# Reshaping a minibinder for a bacterial nucleotidyl transferase domain

The target is a bacterial polymerase nucleotidyl transferase domain-containing protein.

Target sequence: MYSDTDFQNIKDIIIKHIPTASSVILFGSYANGTAHEKSDLDILILLDKELEWKERHNVLNRIYRESGQIGYHIDFLLKTKNNFENDRVLPTLSRVVAREGRVLWTRN

Starting binder: DEDEKFYKFFAKKINRKLKKLAKKVRGEESKKRLARLKEEFKKADGKDYGALFEALQDLQDHSFYLNQ

Backbone model:
Amino acid sequence: MYSDTDFQNIKDIIIKHIPTASSVILFGSYANGTAHEKSDLDILILLDKELEWKERHNVLNRIYRESGQIGYHIDFLLKTKNNFENDRVLPTLSRVVAREGRVLWTRN
Amino acid sequence: DEDEKFYKFFAKKINRKLKKLAKKVRGEESKKRLARLKEEFKKADGKDYGALFEALQDLQDHSFYLNQ
Repeated sequence: MYSDTDFQNIKDIIIKHIPTASSVILFGSYANGTAHEKSDLDILILLDKELEWKERHNVLNRIYRESGQIGYHIDFLLKTKNNFENDRVLPTLSRVVAREGRVLWTRN
Repeated sequence: DEDEKFYKFFAKKINRKLKKLAKKVRGEESKKRLARLKEEFKKADGKDYGALFEALQDLQDHSFYLNQ
């Protein structure tokens, strides 16, 4: 199972590749206490503004590649802060993250 | 080549995400979207796995909404 050290390593990978990230939030089974040995990590990355389409693909490829090379099984999601705030008022994944998520890092 | 090895690595991750979503998806609309995404993945030849990751993110959001 993944530990707080693993969460910090994953946060560092994200910050290295996405300098415009504003927050990194753990959600899913590791955030709500239902994780087991084969559970994936669920990570939401909040952005200040939309990335250009090609850049979105590039950063996703980079963080999946680096985390996979060191053996981490992670599902990454990218959302702008604005989209997150708009979505969380409806029965969406963003609402679940708002209720159960653990903020690993916030810029500033 | 190295690009092909890299895209095969992503294909394996996409298969795992599809398998995970298949366990969570409820309702006809989400099942139809998952089936279409599986078809698009079968047609992929290593050219744009970023677009597949985007579609998986949207489906994950949509399935939570539809399953409430």

All structures and binding changes here are computational predictions, not measurements.

## Around target His57 and Tyr64

The first variant changes binder phenylalanine 9 to methionine, aspartate 48 to asparagine and phenylalanine 53 to asparagine. Under these changes, predicted binding is about the same, so the starting design stays. Asn48 meets target His57, and Asn53 hydrogen-bonds to target Tyr64 and Asp75. Losses may offset these gains: the binder shifts, giving up contacts with target Gly68, Phe76 and Lys79.

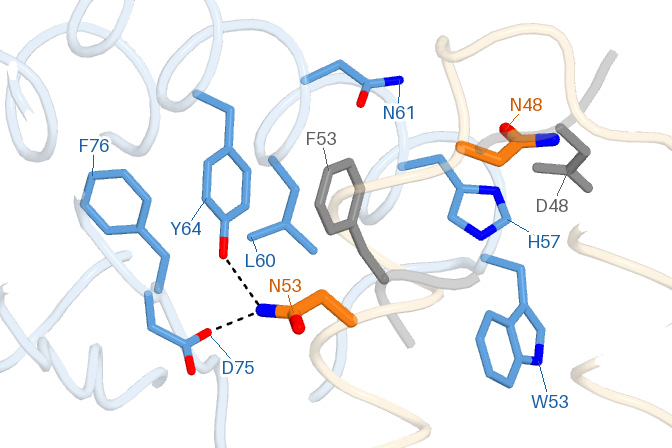
Phenylalanine 53 and aspartate 48 to asparagine (old gray, new orange), with target His57, Tyr64 and Asp75 in blue. Dashes in these pictures mark polar contacts in a single prediction; only those that persist from model to model count as bonds in the text.

For glycine 50 to alanine with alanine 51 to leucine, the predicted interface is far better than the starting one. The old residues only graze the target, whereas Ala50 rests on target Leu60 and Tyr64, and Leu51 on target Trp53 and His57. Burying this largely nonpolar surface probably explains the gain. Both changes are carried forward.

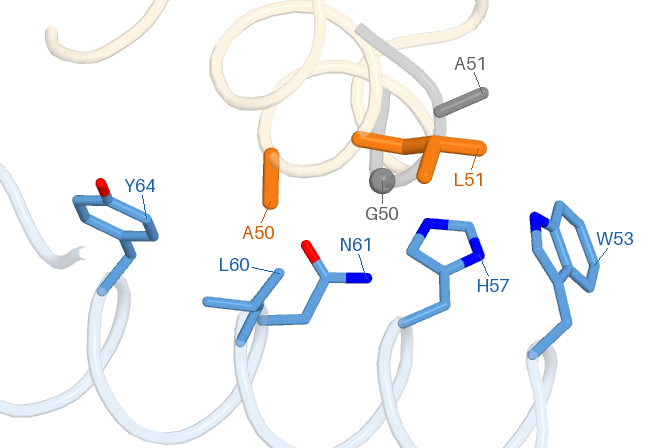
Glycine 50 to alanine and alanine 51 to leucine, with target Trp53, His57, Leu60 and Tyr64.

Changing phenylalanine 53 to methionine gives weaker computed binding than the best design so far. The side chain moves from target Asp75 to Tyr64, and binder Gln57 leaves target Leu77. The rigid ring may support the neighboring packing better than a flexible chain.

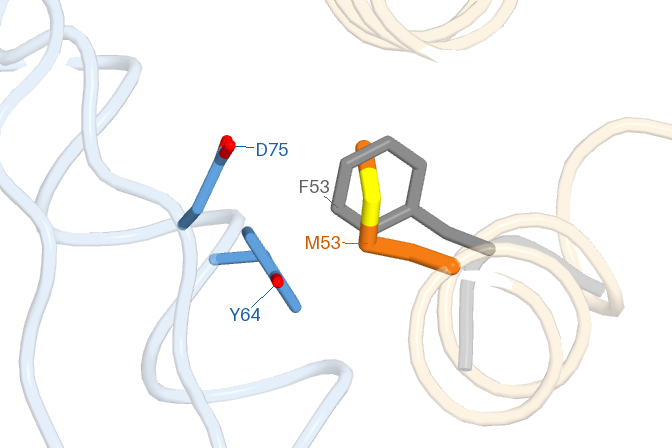
Phenylalanine 53 to methionine, with target Tyr64 and Asp75.

Carrying aspartate 48 to glutamate, the binder is predicted to bind much as before, and the change is dropped. Either acid only brushes target His57, so extra length adds no packing.

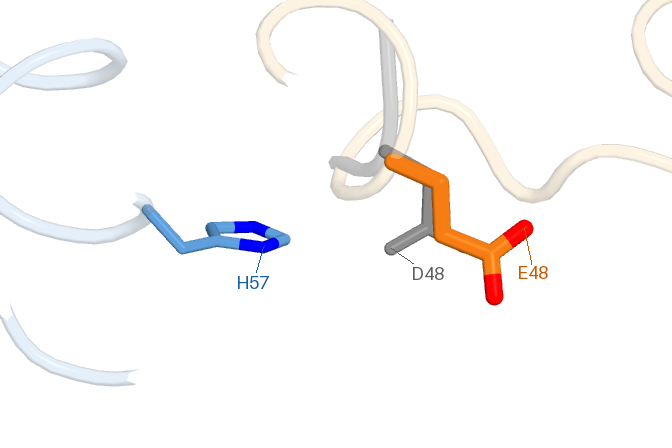
Aspartate 48 to glutamate, with target His57.

## Around target Thr92 and Leu93

Modelling places tyrosine 7 to phenylalanine with aspartate 61 to threonine below the best design so far. Phe7 reaches target His57, and Thr61 touches target Val96 as well as Leu93, but the binder shifts and its Asp3 and Phe6 leave target Arg65. Threonine, branched near the backbone, may also suit the helix poorly.

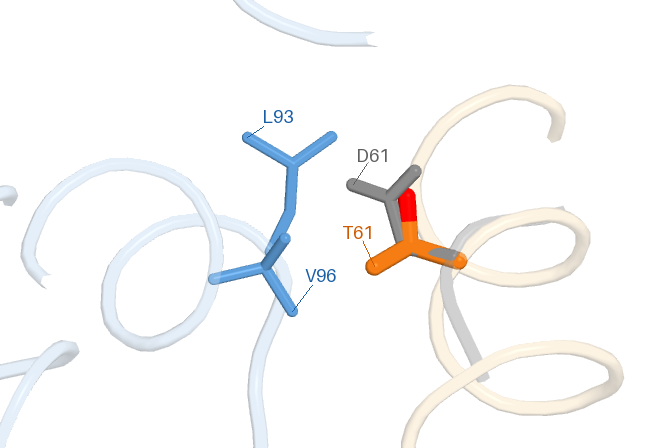
Aspartate 61 to threonine, with target Leu93 and Val96 and the old binder superimposed on the new pose.

Per the model, leucine 66 to phenylalanine probably leaves affinity unaltered, and it is not kept. The ring settles against target Thr92, which leucine hardly reaches, but this peripheral contact seems to matter little.

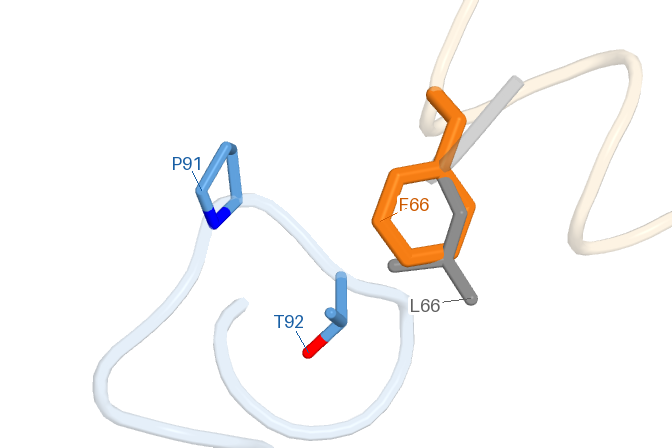
Leucine 66 to phenylalanine, with target Pro91 and Thr92.

## Along the target helix from Trp53 to Gly68

Under phenylalanine 9 to leucine and alanine 50 to serine, predicted binding is far worse. Leu9 loses the ring's contact with target His73. Ser50 still meets target Leu60 and Tyr64 and adds a hydrogen bond to Asn61, which may not repay the cost of burying a hydroxyl. Either change could be responsible.

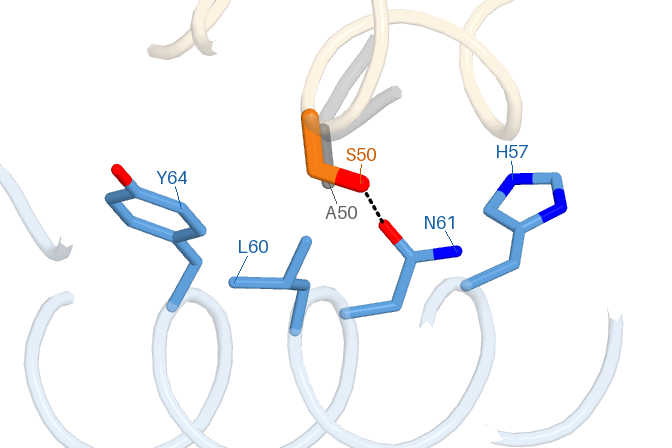
Alanine 50 to serine, with target Leu60, Asn61 and Tyr64.

For glutamate 2 to alanine, alanine 50 to arginine and glutamate 54 to leucine, the modelled interface is far worse than that of the best design so far. Position 2 has little contact to lose. In a shifted pose, Arg50 brings its positive charge near target Arg65, while Leu54 trades the salt bridge with target Arg56 for contact with Trp53. Both plausibly weaken electrostatic attraction.

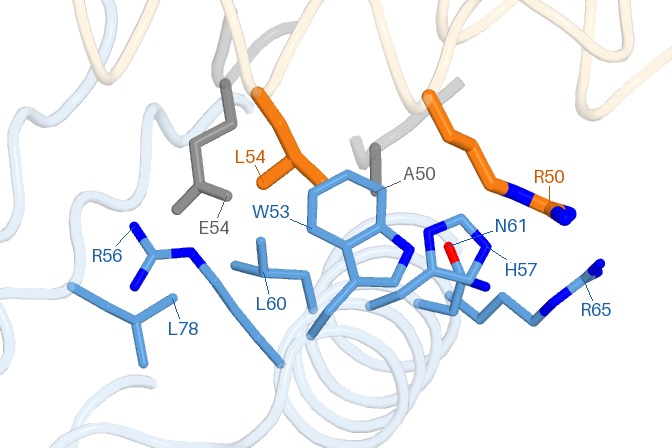
Alanine 50 to arginine and glutamate 54 to leucine, with target Trp53, Arg56, Asn61 and Arg65.

Changing phenylalanine 6 to aspartate and tyrosine 65 to histidine gives far weaker computed binding. Beforehand, Phe6 lies against target Tyr64 and Arg65, and Tyr65 against target Thr92 and Leu93. The variant cannot be placed reliably, so lost hydrophobic packing is only a possible explanation.

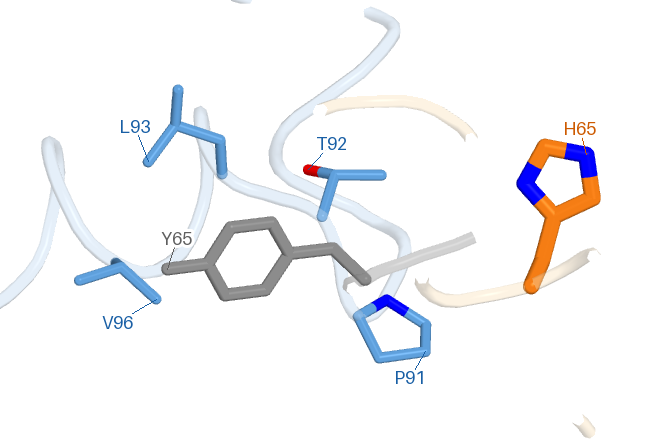
Tyrosine 65 to histidine, overlaid on the earlier pose, with target Thr92 and Leu93.

Carrying alanine 50 to tryptophan, the binder is expected to bind worse than the best design so far. The large ring touches target His57, Leu60 and Asn61, but the pose shifts and the backbone of binder Lys47 loses its hydrogen bonds to target His57 and Asn61. Bulk here apparently prevents close approach.

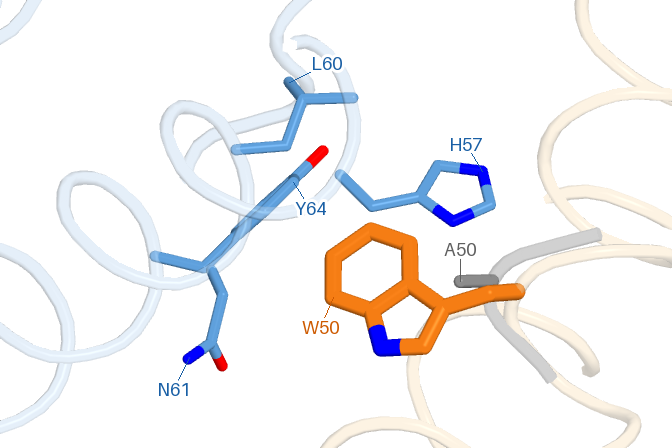
Alanine 50 to tryptophan, with target His57, Leu60 and Asn61 and the old binder superimposed on the new pose.

Modelling places arginine 16 to tryptophan with leucine 51 to alanine far below the best design so far. Trp16 meets target Asp40, but Ala51 no longer reaches target Trp53 and His57, and the shifted binder again loses its Lys47 hydrogen bonds. This suggests that Leu51 matters, without isolating it.

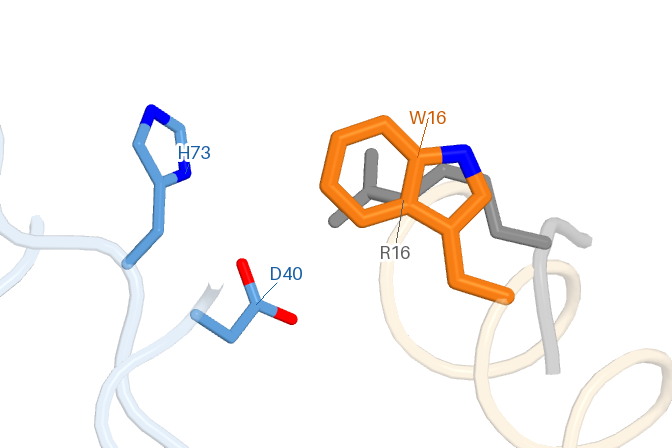
Arginine 16 to tryptophan, with target Asp40 and His73.

Per the model, phenylalanine 9 to leucine with glutamate 54 to phenylalanine probably lowers affinity sharply. The binder shifts, taking Leu9 to target Tyr64 and Phe54 to target His57 and Leu60. This packing apparently cannot replace the lost salt bridges with target Arg56 and Asp75.

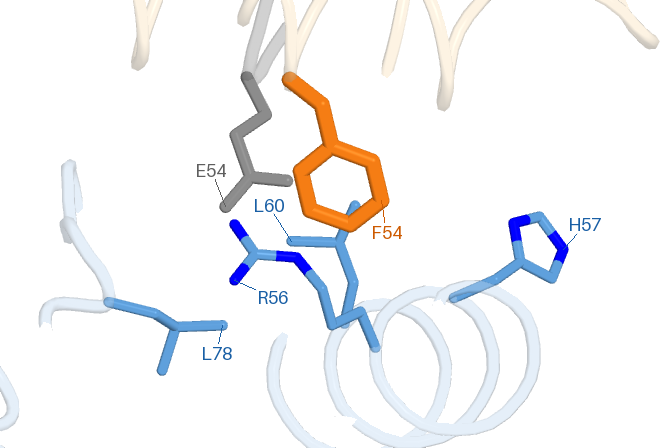
Glutamate 54 to phenylalanine, with target Arg56, His57 and Leu60.

Under lysine 47 to serine, predicted binding is essentially unaffected, and lysine stays. The hydrogen bonds to target His57 and Asn61 come from the backbone, so serine makes them too.

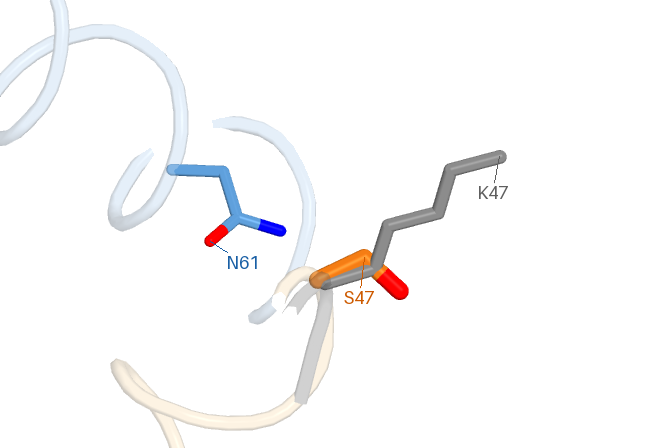
Lysine 47 to serine, with target Asn61.

## The target strand around Asp75 and its flanks

For glutamine 57 to leucine, the predicted interface is better than that of the best design so far, and the change is kept. Leucine gives up a hydrogen bond to the backbone of target Phe76 but lies against target Asp75 as well as Leu77. A nonpolar fit seems worth more here than a bond that competes with water.

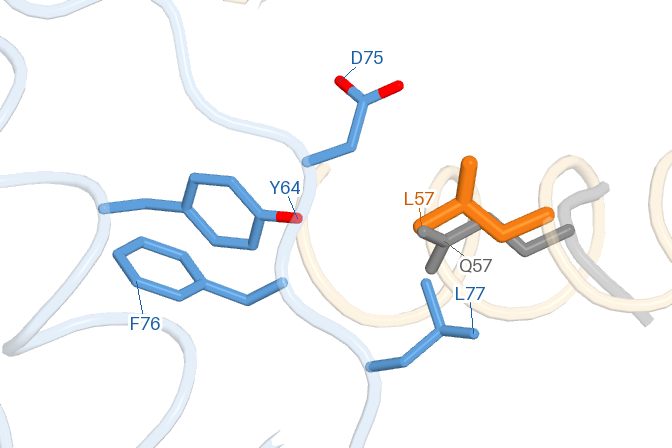
Glutamine 57 to leucine, with target Asp75, Phe76 and Leu77.

Changing aspartate 3 to isoleucine, phenylalanine 6 to valine and aspartate 61 to proline gives far weaker computed binding and a different pose. Ile3 loses the salt bridge with target Arg65, Val6 trades target Tyr64 and Arg65 for Asn61, and Pro61 leaves target Leu93. Proline may also distort the binder's third helix.

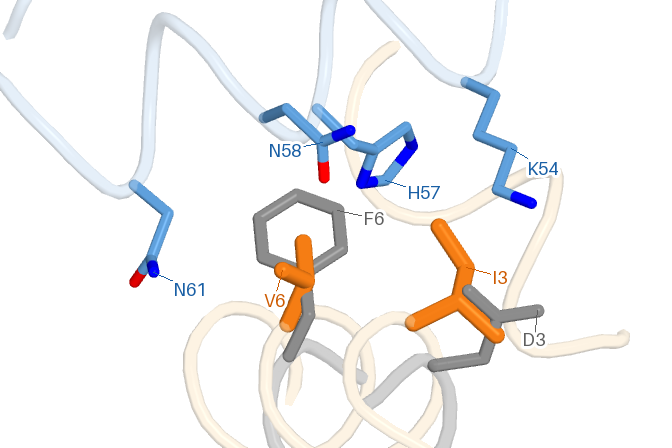
Phenylalanine 6 to valine and aspartate 3 to isoleucine, with target His57 and Asn61 and the old binder superimposed on the new pose.

Carrying phenylalanine 6 to methionine, glutamate 54 to arginine and leucine 57 to isoleucine, the binder is predicted to bind far worse. No dependable pose emerges, so the new contacts are unknown. Repulsion is plausible, since Arg54 replaces the acidic partner of target Arg56.

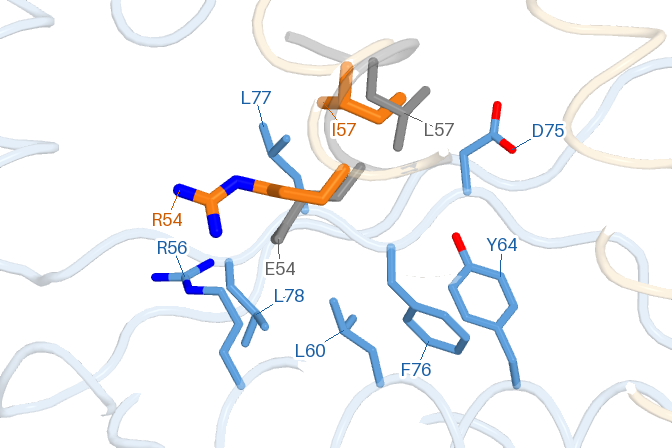
Glutamate 54 to arginine and leucine 57 to isoleucine, with target Arg56, Asp75 and Leu77.

Modelling places phenylalanine 10 to methionine, arginine 16 to lysine and aspartate 61 to glutamine together above the best design so far, and all are kept. Met10 preserves the contact with target Tyr64, Lys16 gains a salt bridge with target Asp40, and the longer, neutral Gln61 reaches target Leu77 as well as Leu93. Either new contact may help. Binder Phe9 leaves target His73, so that contact appears dispensable.

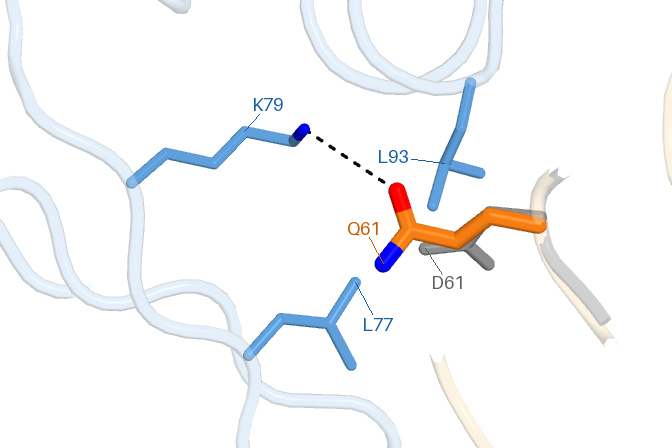
Aspartate 61 to glutamine, with target Leu77, Lys79 and Leu93.

Per the model, combining lysine 13 to methionine, lysine 47 to aspartate and leucine 52 to isoleucine probably does not alter affinity, and none is retained. Met13 touches target His73 but loses polar bonds to target Ile74 and Asp75. A new salt bridge from Asp47 to target Arg65 may compensate, while position 52 stays off the interface.

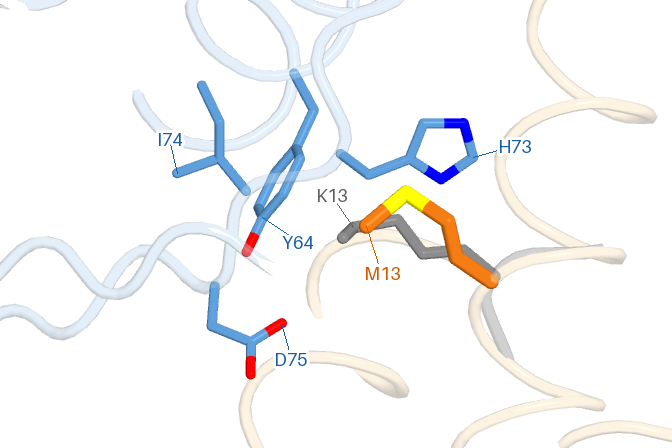
Lysine 13 to methionine, with target His73, Ile74 and Asp75.

Under leucine 66 to tyrosine, predicted binding is about the same, so leucine stays. Where leucine makes no lasting contact, tyrosine merely skims target Pro91 and Thr92, probably burying little surface.

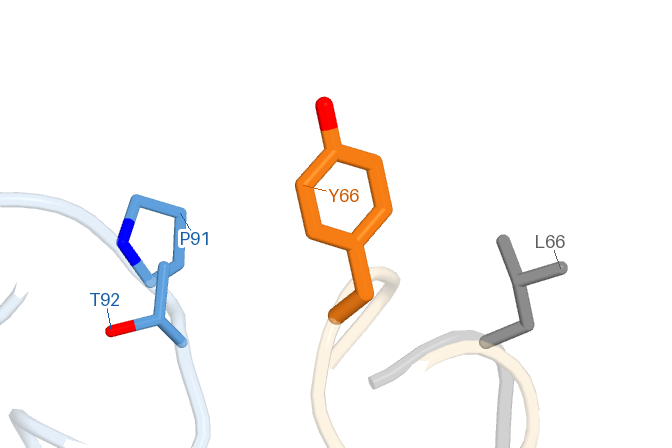
Leucine 66 to tyrosine, with target Pro91 and Thr92 and the old binder superimposed on the new pose.

## The whole interface

The best design overall carries Met10, Lys16, Ala50, Leu51, Leu57 and Gln61, and is predicted to bind far better than the start.

Final binder: DEDEKFYKFMAKKINKKLKKLAKKVRGEESKKRLARLKEEFKKADGKDYALLFEALLDLQQHSFYLNQ

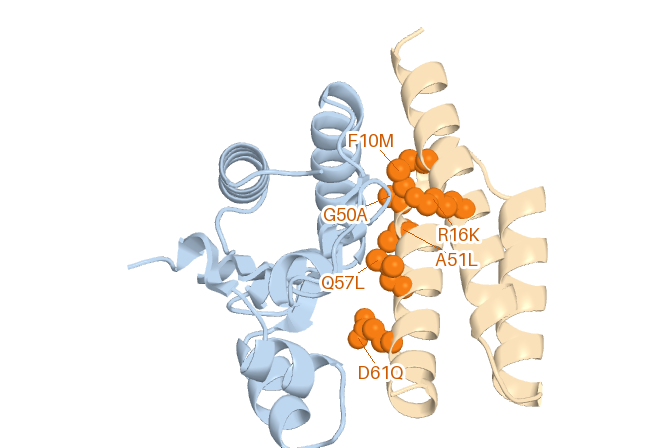
The final complex, with the target pale blue, the binder pale orange and the changed side chains as orange spheres.

The predictions favor close, largely nonpolar packing from the binder's third helix: a small alanine at 50 against target Leu60, leucine at 51 against target Trp53 and His57, phenylalanine at 53 by target Tyr64 and Asp75, and leucine at 57 over target Leu77. Evidence from combined changes also supports neutral Gln61 by target Leu93, and aromatic rings at binder positions 6 and 65, facing target Tyr64 and Thr92 respectively.

Around this core they favor complementary charges, especially binder Glu54 with target Arg56. Binder Asp3 pairs with target Arg65, and binder Lys13, Lys16 and Lys17 face the target's Asp40 and Asp75. Enlarging binder positions 48 or 66 brings no predicted benefit. The changes to avoid are bulk at 50 and methionine at 53 and, less certainly because they come in combinations, polarity at 50, shortening Leu51, removing the acid at 54, replacing Phe6, leucine at 9, and threonine or proline at 61.